Q: The target is a heme-degrading domain-containing protein from Actinomycetes: MTDDVVPGPETTPSAPETVPFSSPALLAELLGQQARLVLPRFDYTEAARLGGIVAALAEGRGLPVVVRVEAETPEGPHLVFQRAFPGSSPTNDWWIGRKFAVVRHYGDASFTVGTRFRVQGTTFEESSGLDTETYAAHGGAFPLRLDGEVVGIVGVSGLPQQEDHALVVEGLTAYLG

The starting design is a 63-residue minibinder: MSRRTRRALRHLIILFQLLIGYLKNGGTGKEIAFLIDAIEANLEVFAKALKDDADNADADDDD

Modelled complex:
Amino acid sequence: MTDDVVPGPETTPSAPETVPFSSPALLAELLGQQARLVLPRFDYTEAARLGGIVAALAEGRGLPVVVRVEAETPEGPHLVFQRAFPGSSPTNDWWIGRKFAVVRHYGDASFTVGTRFRVQGTTFEESSGLDTETYAAHGGAFPLRLDGEVVGIVGVSGLPQQEDHALVVEGLTAYLG
Amino acid sequence: MSRRTRRALRHLIILFQLLIGYLKNGGTGKEIAFLIDAIEANLEVFAKALKDDADNADADDDD
Repeated sequence: MTDDVVPGPETTPSAPETVPFSSPALLAELLGQQARLVLPRFDYTEAARLGGIVAALAEGRGLPVVVRVEAETPEGPHLVFQRAFPGSSPTNDWWIGRKFAVVRHYGDASFTVGTRFRVQGTTFEESSGLDTETYAAHGGAFPLRLDGEVVGIVGVSGLPQQEDHALVVEGLTAYLG
Repeated sequence: MSRRTRRALRHLIILFQLLIGYLKNGGTGKEIAFLIDAIEANLEVFAKALKDDADNADADDDD
């Protein structure tokens, strides 16, 4: 038994990351991804199709994740797609909701936000002023952008944060063809 | 200035700050190339957002 500080359940056990995602090169890569991975169109059918593509990648690899897509509406976020795979748990819902909150707050991918704080020599948890029970700046949630506006969010929870992020980017890239 | 335009500008500011840091401190050619690619992409986003803001302001002038 250990009662050392345990990081959130989604990532491997470091809090803080023992090899942190704090390089300027990573931040530049993430900002480039966000500028390039934009949608030509969006509606509920397209949101479900994107979710299905990410889910198919997770299923084919036996990954223990939750995949979620939400649409941003004037009445608030609307869940369009979610799948939970064997090995995931309701704790993943808690993580994915907090990642989505970061994307909604900043308009940026959750990995980008966390990395930006680390490049600045701090962490989201120390310096953002936001409640960590509601917000998690960990990789795995990505803004769906149409004509510069965030119209939805796609995300994954269940792997180390860089792998959650990479899976989302892979699925979005495949969706965009 | 719209929220999307402010975000795009913020991204450019971050990227130029990173570039200045690499130039002062001897970043690798690969690191600088990634930065330049990211700057180009985000500049296109910013320029389009700024143009769209101007077009929308013209369309909204029926007050």

Where do they meet?

A: Two binder helices lie against a helical stretch of the target, from Pro24 to Arg36. Beside it, target Asp108, Arg116, Arg145 and Glu149 form a charged patch. All structures and binding outcomes here are predictions, unsupported by experiment. Each variant edits the incumbent, the best binder so far.

Q: Does Arg3Glu reduce the binder's affinity?

A: No, predicted affinity seems steady, although this first-helix position loses its hydrogen bond to the backbone of target His105. The start remains the incumbent.

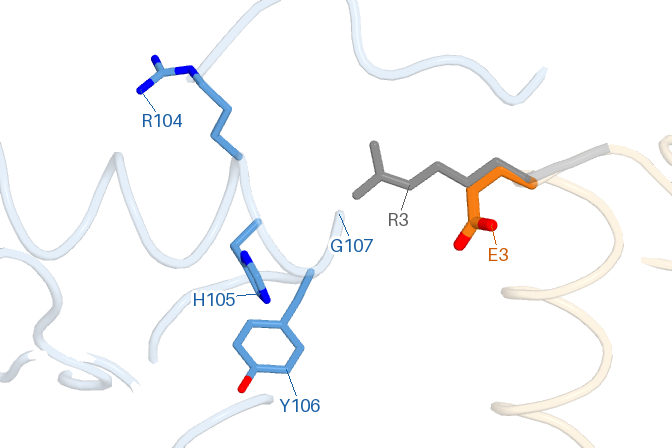
Arg3Glu near target His105, with the old side chain gray, the new one orange and target residues blue. Each close-up shows one of several predicted models, with close polar atoms joined by dashes; the text counts only contacts that most of the models share.

Q: Does Ala41Ile weaken or strengthen the grip?

A: It weakens the predicted grip and is dropped. On the second helix, alanine rests against target Arg36, and isoleucine also reaches target Ala35. That added contact doesn't explain the decline.

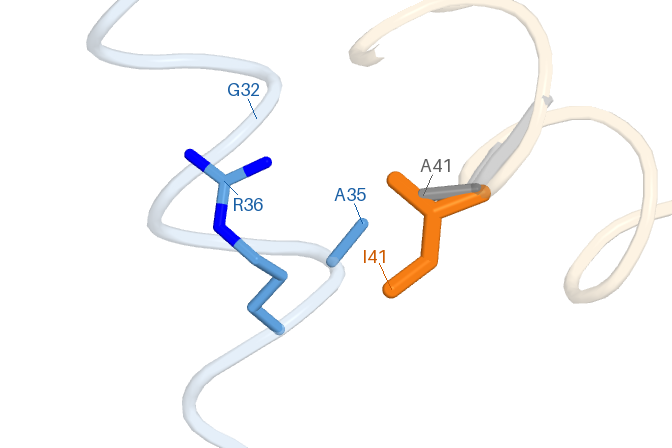
Ala41Ile near target Ala35 and Arg36, with the old binder overlaid on the new pose.

Q: Does Ile14Met/Asp37Ala impair binding?

A: Yes, predicted binding is severely impaired. Binder Ile14 nestles against target Leu27, Leu31 and Arg116, while binder Asp37's backbone hydrogen-bonds to target Arg36. The variant cannot be placed reliably, and neither edit can be blamed alone.

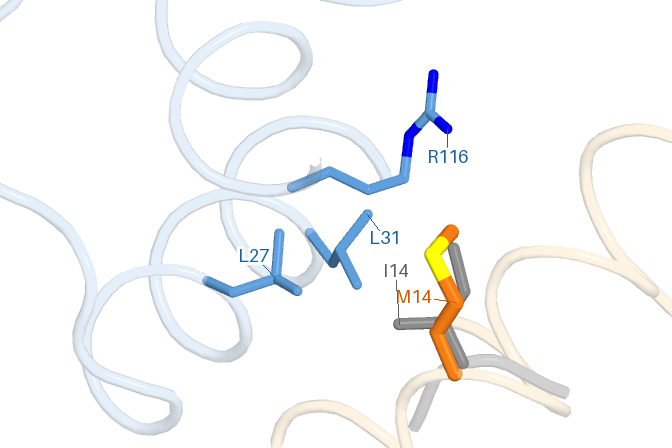
Ile14Met near target Leu27, Leu31 and Arg116.

Q: Does His11Asp/Leu35Thr tend to improve or spoil binding?

A: It tends to improve predicted binding, and both edits enter the incumbent. Binder position 11 still touches target Leu31, but trades a hydrogen bond to target Asp108 for a like-charge pairing. Threonine only grazes target Ala28, where leucine packs, and some contacts elsewhere disappear. These changes don't explain the gain.

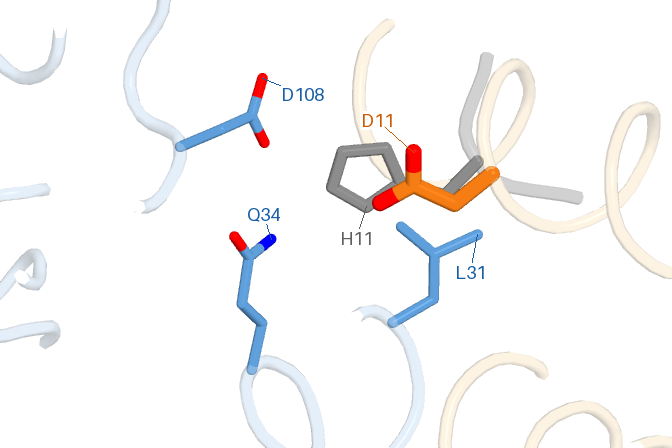
His11Asp near target Leu31, Gln34 and Asp108.

Q: Does Leu18Phe/Glu31Trp reduce affinity?

A: Yes, predicted affinity falls sharply. Binder Leu18 sits against target Pro24 and Ala28, and binder Glu31 brushes target Ala25. With both aromatics, no dependable pose emerges. Crowding is plausible, from either edit or both.

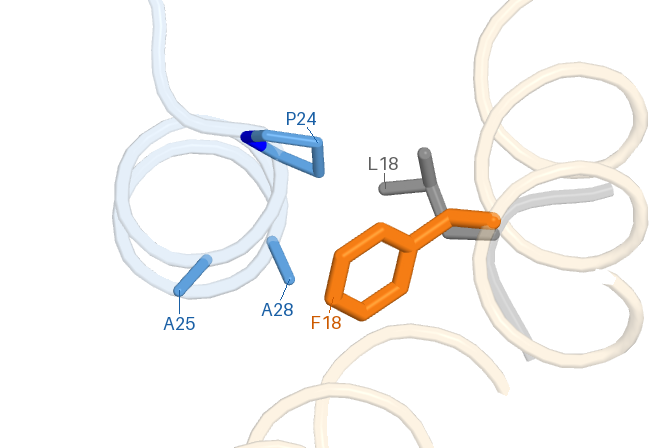
Leu18Phe overlaid on the earlier pose, near target Pro24, Ala25 and Ala28.

Q: Does Arg10Val weaken or strengthen the grip?

A: It greatly weakens the modelled grip. This first-helix arginine forms a salt bridge with target Asp108, though it also lies near positive target Arg116. Valine merely skims target Gln120, and the binder shifts. A new bridge from binder Asp11 to target Arg116 apparently fails to compensate.

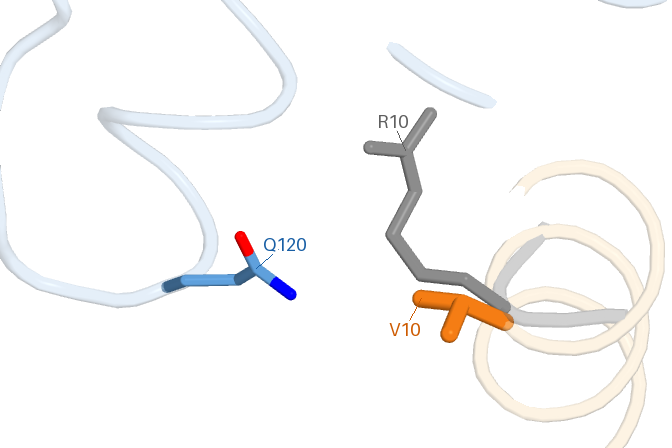
Arg10Val near target Gln120, with the old binder overlaid on the new pose.

Q: Does Arg3Glu impair binding in the current incumbent?

A: Yes, here predicted binding is impaired. The hydrogen bond to target His105 goes again, but now binder Arg4 also loses its salt bridge to target Glu149, and binder Arg7 its bond to target Gly148's backbone. Those wider losses may explain why a previously neutral edit now costs something.

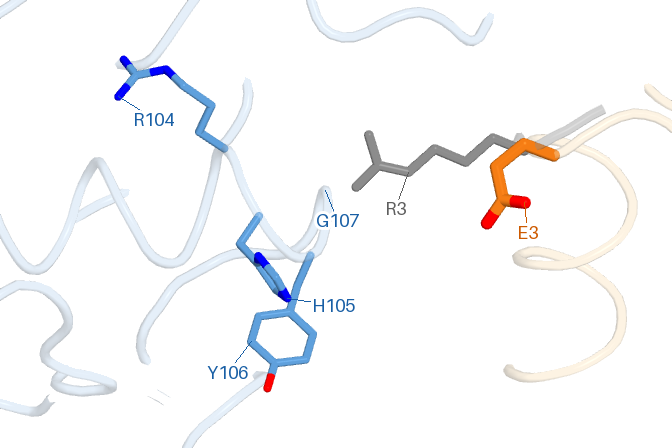
Arg3Glu near target Arg104, His105 and Tyr106.

Q: Does Leu18Lys/Tyr22Phe tend to improve or spoil binding?

A: It is predicted to spoil it badly, leaving no trustworthy pose. Lysine brings charge where leucine meets nonpolar target Pro24 and Ala28. Phenylalanine lacks the hydroxyl for tyrosine's hydrogen bond to target Ala25's backbone. Either could be responsible.

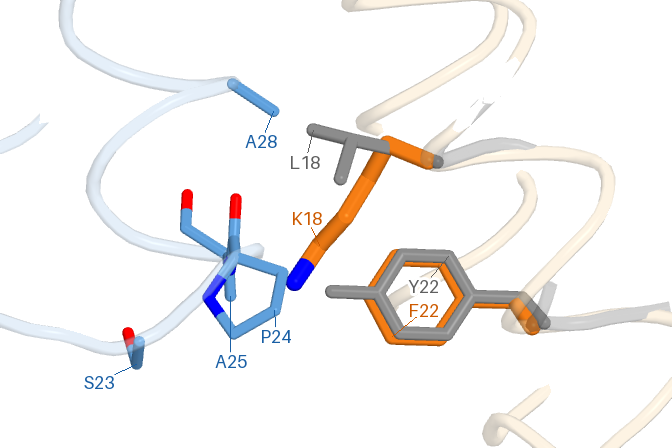
Leu18Lys/Tyr22Phe overlaid on the earlier pose, near target Pro24, Ala25 and Ala28.

Q: Does Leu18Ile reduce affinity?

A: No, predicted affinity increases, making this the incumbent. The first-helix side chain keeps target Pro24 and exchanges target Ala28 for Leu27. Isoleucine has the same size but branches nearer the backbone, which may fit this hydrophobic patch better.

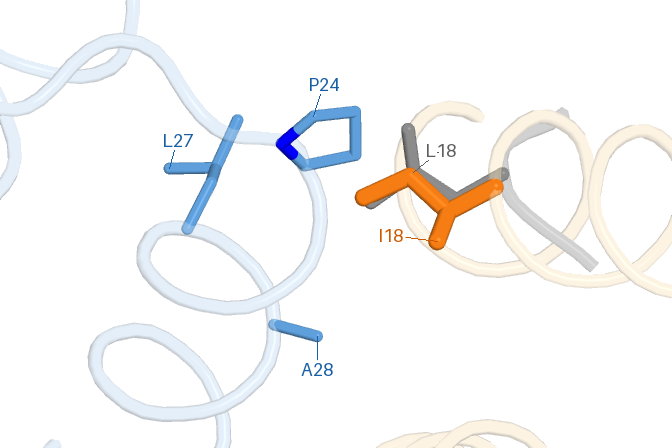
Leu18Ile near target Pro24, Leu27 and Ala28.

Q: Does Leu15Tyr weaken or strengthen the grip?

A: It weakens the computed grip drastically. Leucine lies against target Ala28 and Leu31, at the heart of the site. With tyrosine, the binder finds no convincing placement, suggesting that a large ring with a polar tip doesn't fit.

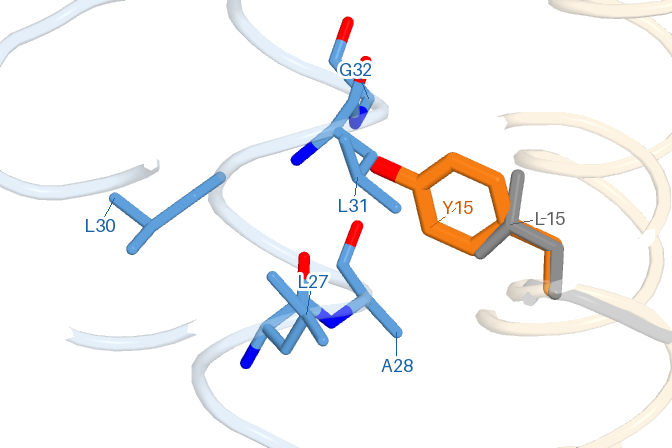
Leu15Tyr overlaid on the earlier pose, near target Ala28 and Leu31.

Q: Does Val45Asn impair binding?

A: Yes, modelled binding is impaired. This second-helix valine covers target Ala35, which asparagine hardly touches. A polar amide probably suits that methyl group less well. Binder Arg4 also loses its bridge to target Glu149.

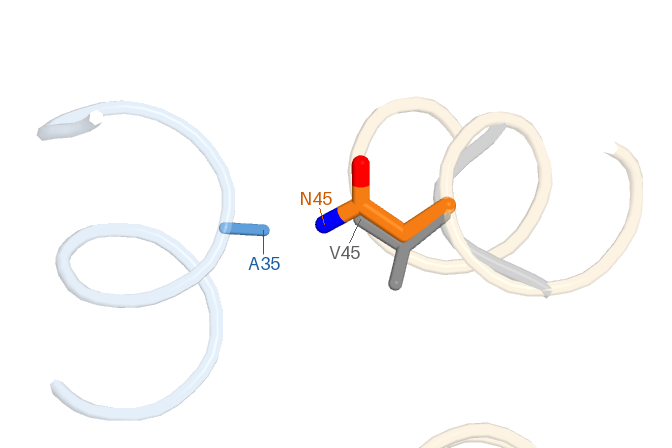
Val45Asn near target Ala35, with the old binder overlaid on the new pose.

Q: Does Arg7His tend to improve or spoil binding?

A: It seems to do neither in the predictions, so the incumbent stands. Arginine sits near the like charge of target Arg145, whereas histidine hydrogen-bonds to target Asp108 and the backbone of target Tyr106. More attractive contacts on paper bring no clear gain.

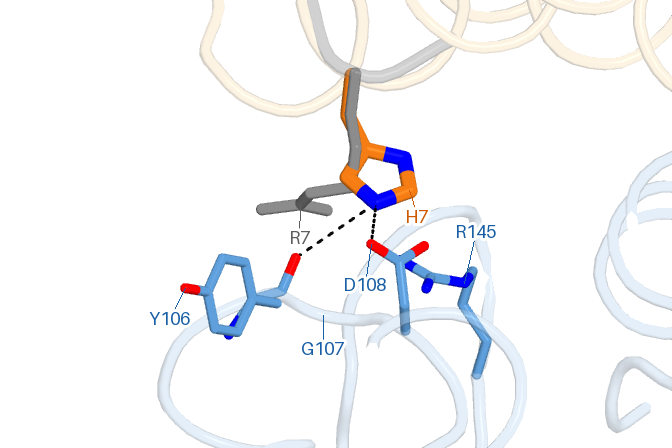
Arg7His near target Tyr106, Asp108 and Arg145.

Q: Does Arg3Thr/Ile18Arg reduce affinity?

A: Yes, expected affinity drops steeply, and the pose becomes uncertain. In the incumbent, binder Arg3 only brushes target His105, while binder Ile18 presses on target Pro24 and Leu27. Charge on that nonpolar patch is the likelier cause, though the pair doesn't isolate it.

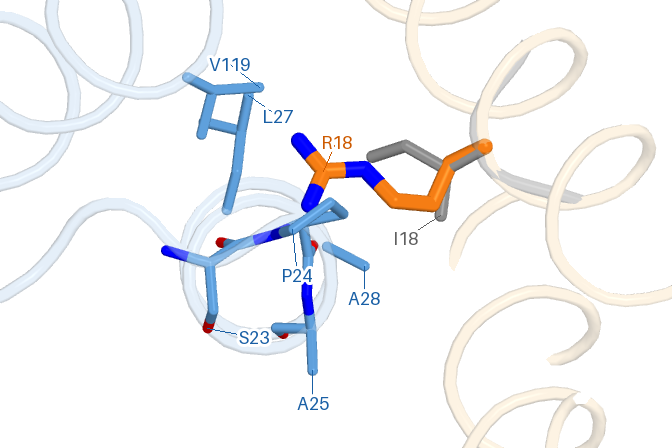
Ile18Arg overlaid on the earlier pose, near target Pro24 and Leu27.

Q: Does Val45Ile weaken or strengthen the grip?

A: It weakens the predicted grip. Both side chains contact target Ala35, but the distant bridge from binder Arg4 to target Glu149 is lost, as with asparagine. Valine's size may matter as well as its nonpolar character.

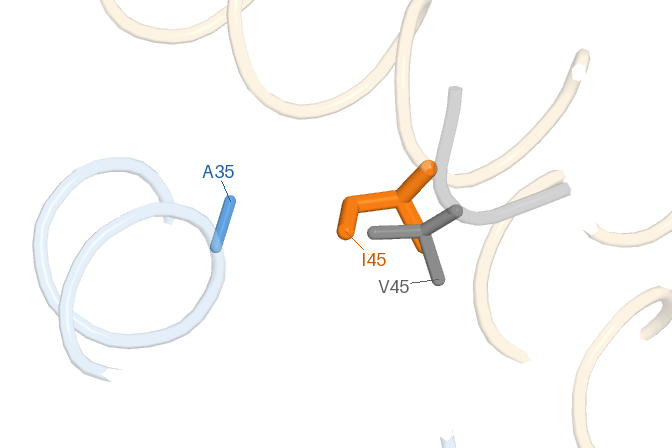
Val45Ile near target Ala35.

Q: Does Arg10His impair binding?

A: No, predicted binding is left intact, and the incumbent stays. Histidine makes no lasting contact, giving up the salt bridge to target Asp108, but binder Arg7 takes that bridge over. This handover, absent with valine, may explain the different outcomes.

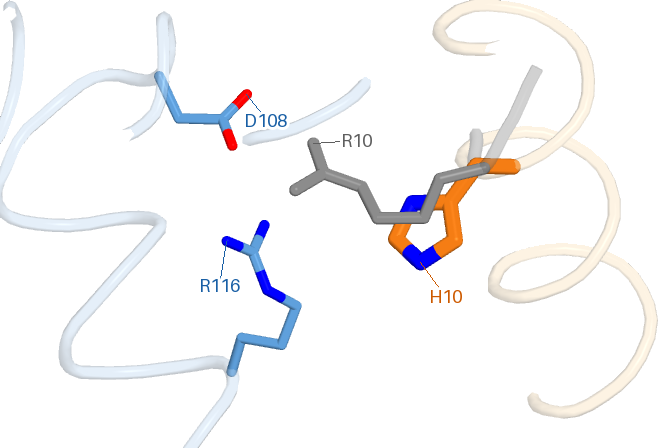
Arg10His near target Asp108 and Arg116.

Q: Does Phe34Ile tend to improve or spoil binding?

A: It tends to improve modelled binding and joins the incumbent. On the second helix, phenylalanine has no consistent target contact, whereas isoleucine settles against target Ala28 and Glu29. Binder Tyr22 gains packing against target Pro24 and Ala25, and binder Glu31 against the latter. The smaller side chain may let both helices sit closer.

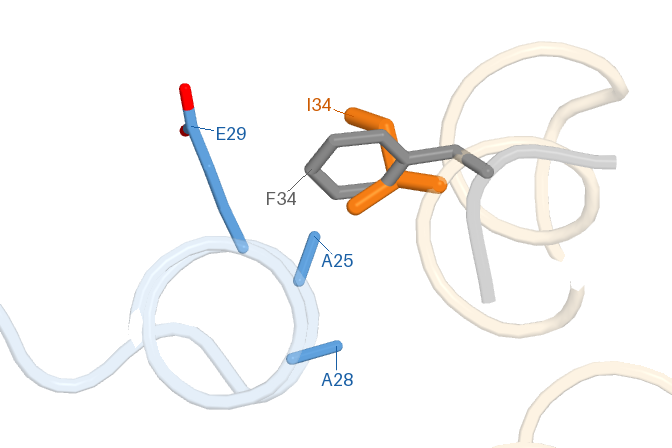
Phe34Ile near target Ala25, Ala28 and Glu29.

Q: Does Ile34Tyr reduce affinity?

A: Yes, computed affinity decreases. Tyrosine gives up isoleucine's contacts with target Ala28 and Glu29, while binder Tyr22 and Thr35 also lose packing. As with phenylalanine, a ring seems poorly suited here.

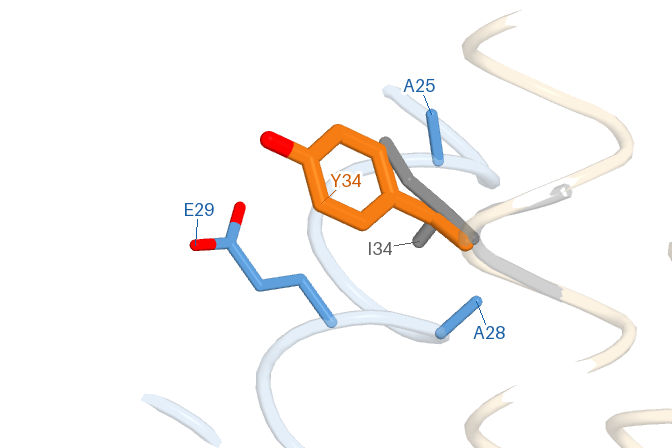
Ile34Tyr near target Ala25, Ala28 and Glu29.

Q: Does Ala38Tyr weaken or strengthen the grip?

A: It weakens the modelled grip. This second-helix alanine touches target Ala28, and tyrosine adds target Glu29 and Gly32. However, binder Ile18 moves off target Leu27, and binder Tyr22 loses its packing with target Pro24 and its hydrogen bond. Bulk here may unsettle the neighboring helix.

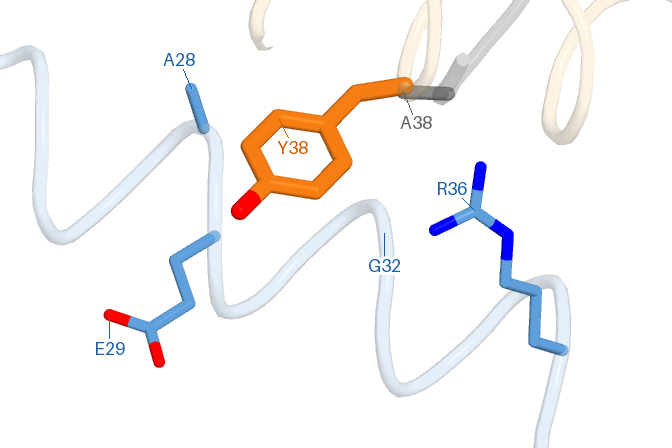
Ala38Tyr near target Ala28, Glu29 and Gly32.

Q: Does Asp37Ser impair binding?

A: No, predicted binding is essentially unchanged. Aspartate scarcely reaches target Arg36, while serine hydrogen-bonds to it, perhaps gaining little over bonding to water. The edit is not carried forward.

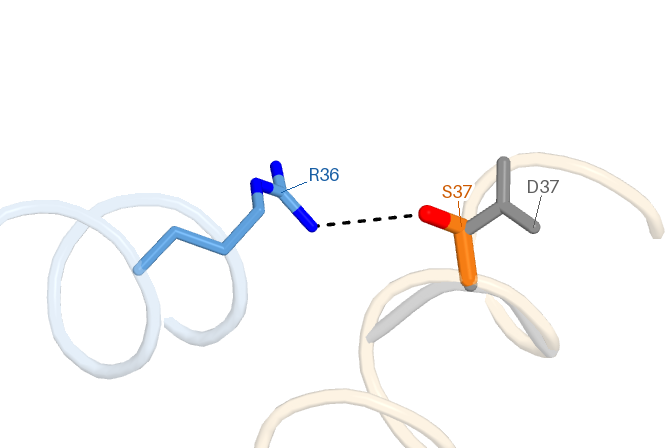
Asp37Ser near target Arg36.

Q: Which design is best overall?

A: The one carrying His11Asp/Leu18Ile/Phe34Ile/Leu35Thr, which has a confidently modelled interface and far better predicted binding than the start: MSRRTRRALRDLIILFQILIGYLKNGGTGKEIAITIDAIEANLEVFAKALKDDADNADADDDD

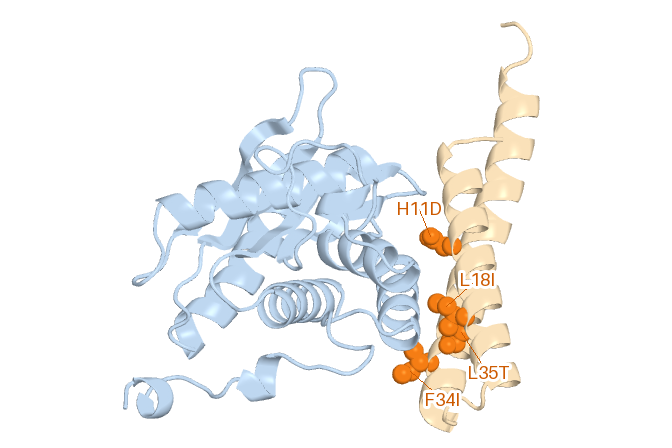
The final complex, with the target pale blue, the binder pale orange and side chains that differ from the start as orange spheres.

Q: What does this target want from a binder?

A: The predictions favor aliphatic side chains over target Pro24, Leu27, Ala28 and Leu31, supplied by binder Ile14, Leu15, Ile18 and Ile34. They prefer alanine to the larger residues tried at binder positions 38 and 41, and valine at 45. Binder Tyr22 and Asn42 add hydrogen bonds to the target's backbone.

At the charged patch, binder Arg4 pairs with target Glu149, and target Asp108 seems to want an arginine partner, from binder position 10 or 7. Binder Asp11 and Thr35 are favored together, with their separate contributions unknown.

The predictions argue against aromatic rings at binder positions 15, 34 and 38, valine at 10 and, depending on background, glutamate at 3. Charge or a ring at 18 also looks risky, though that evidence comes only from paired edits.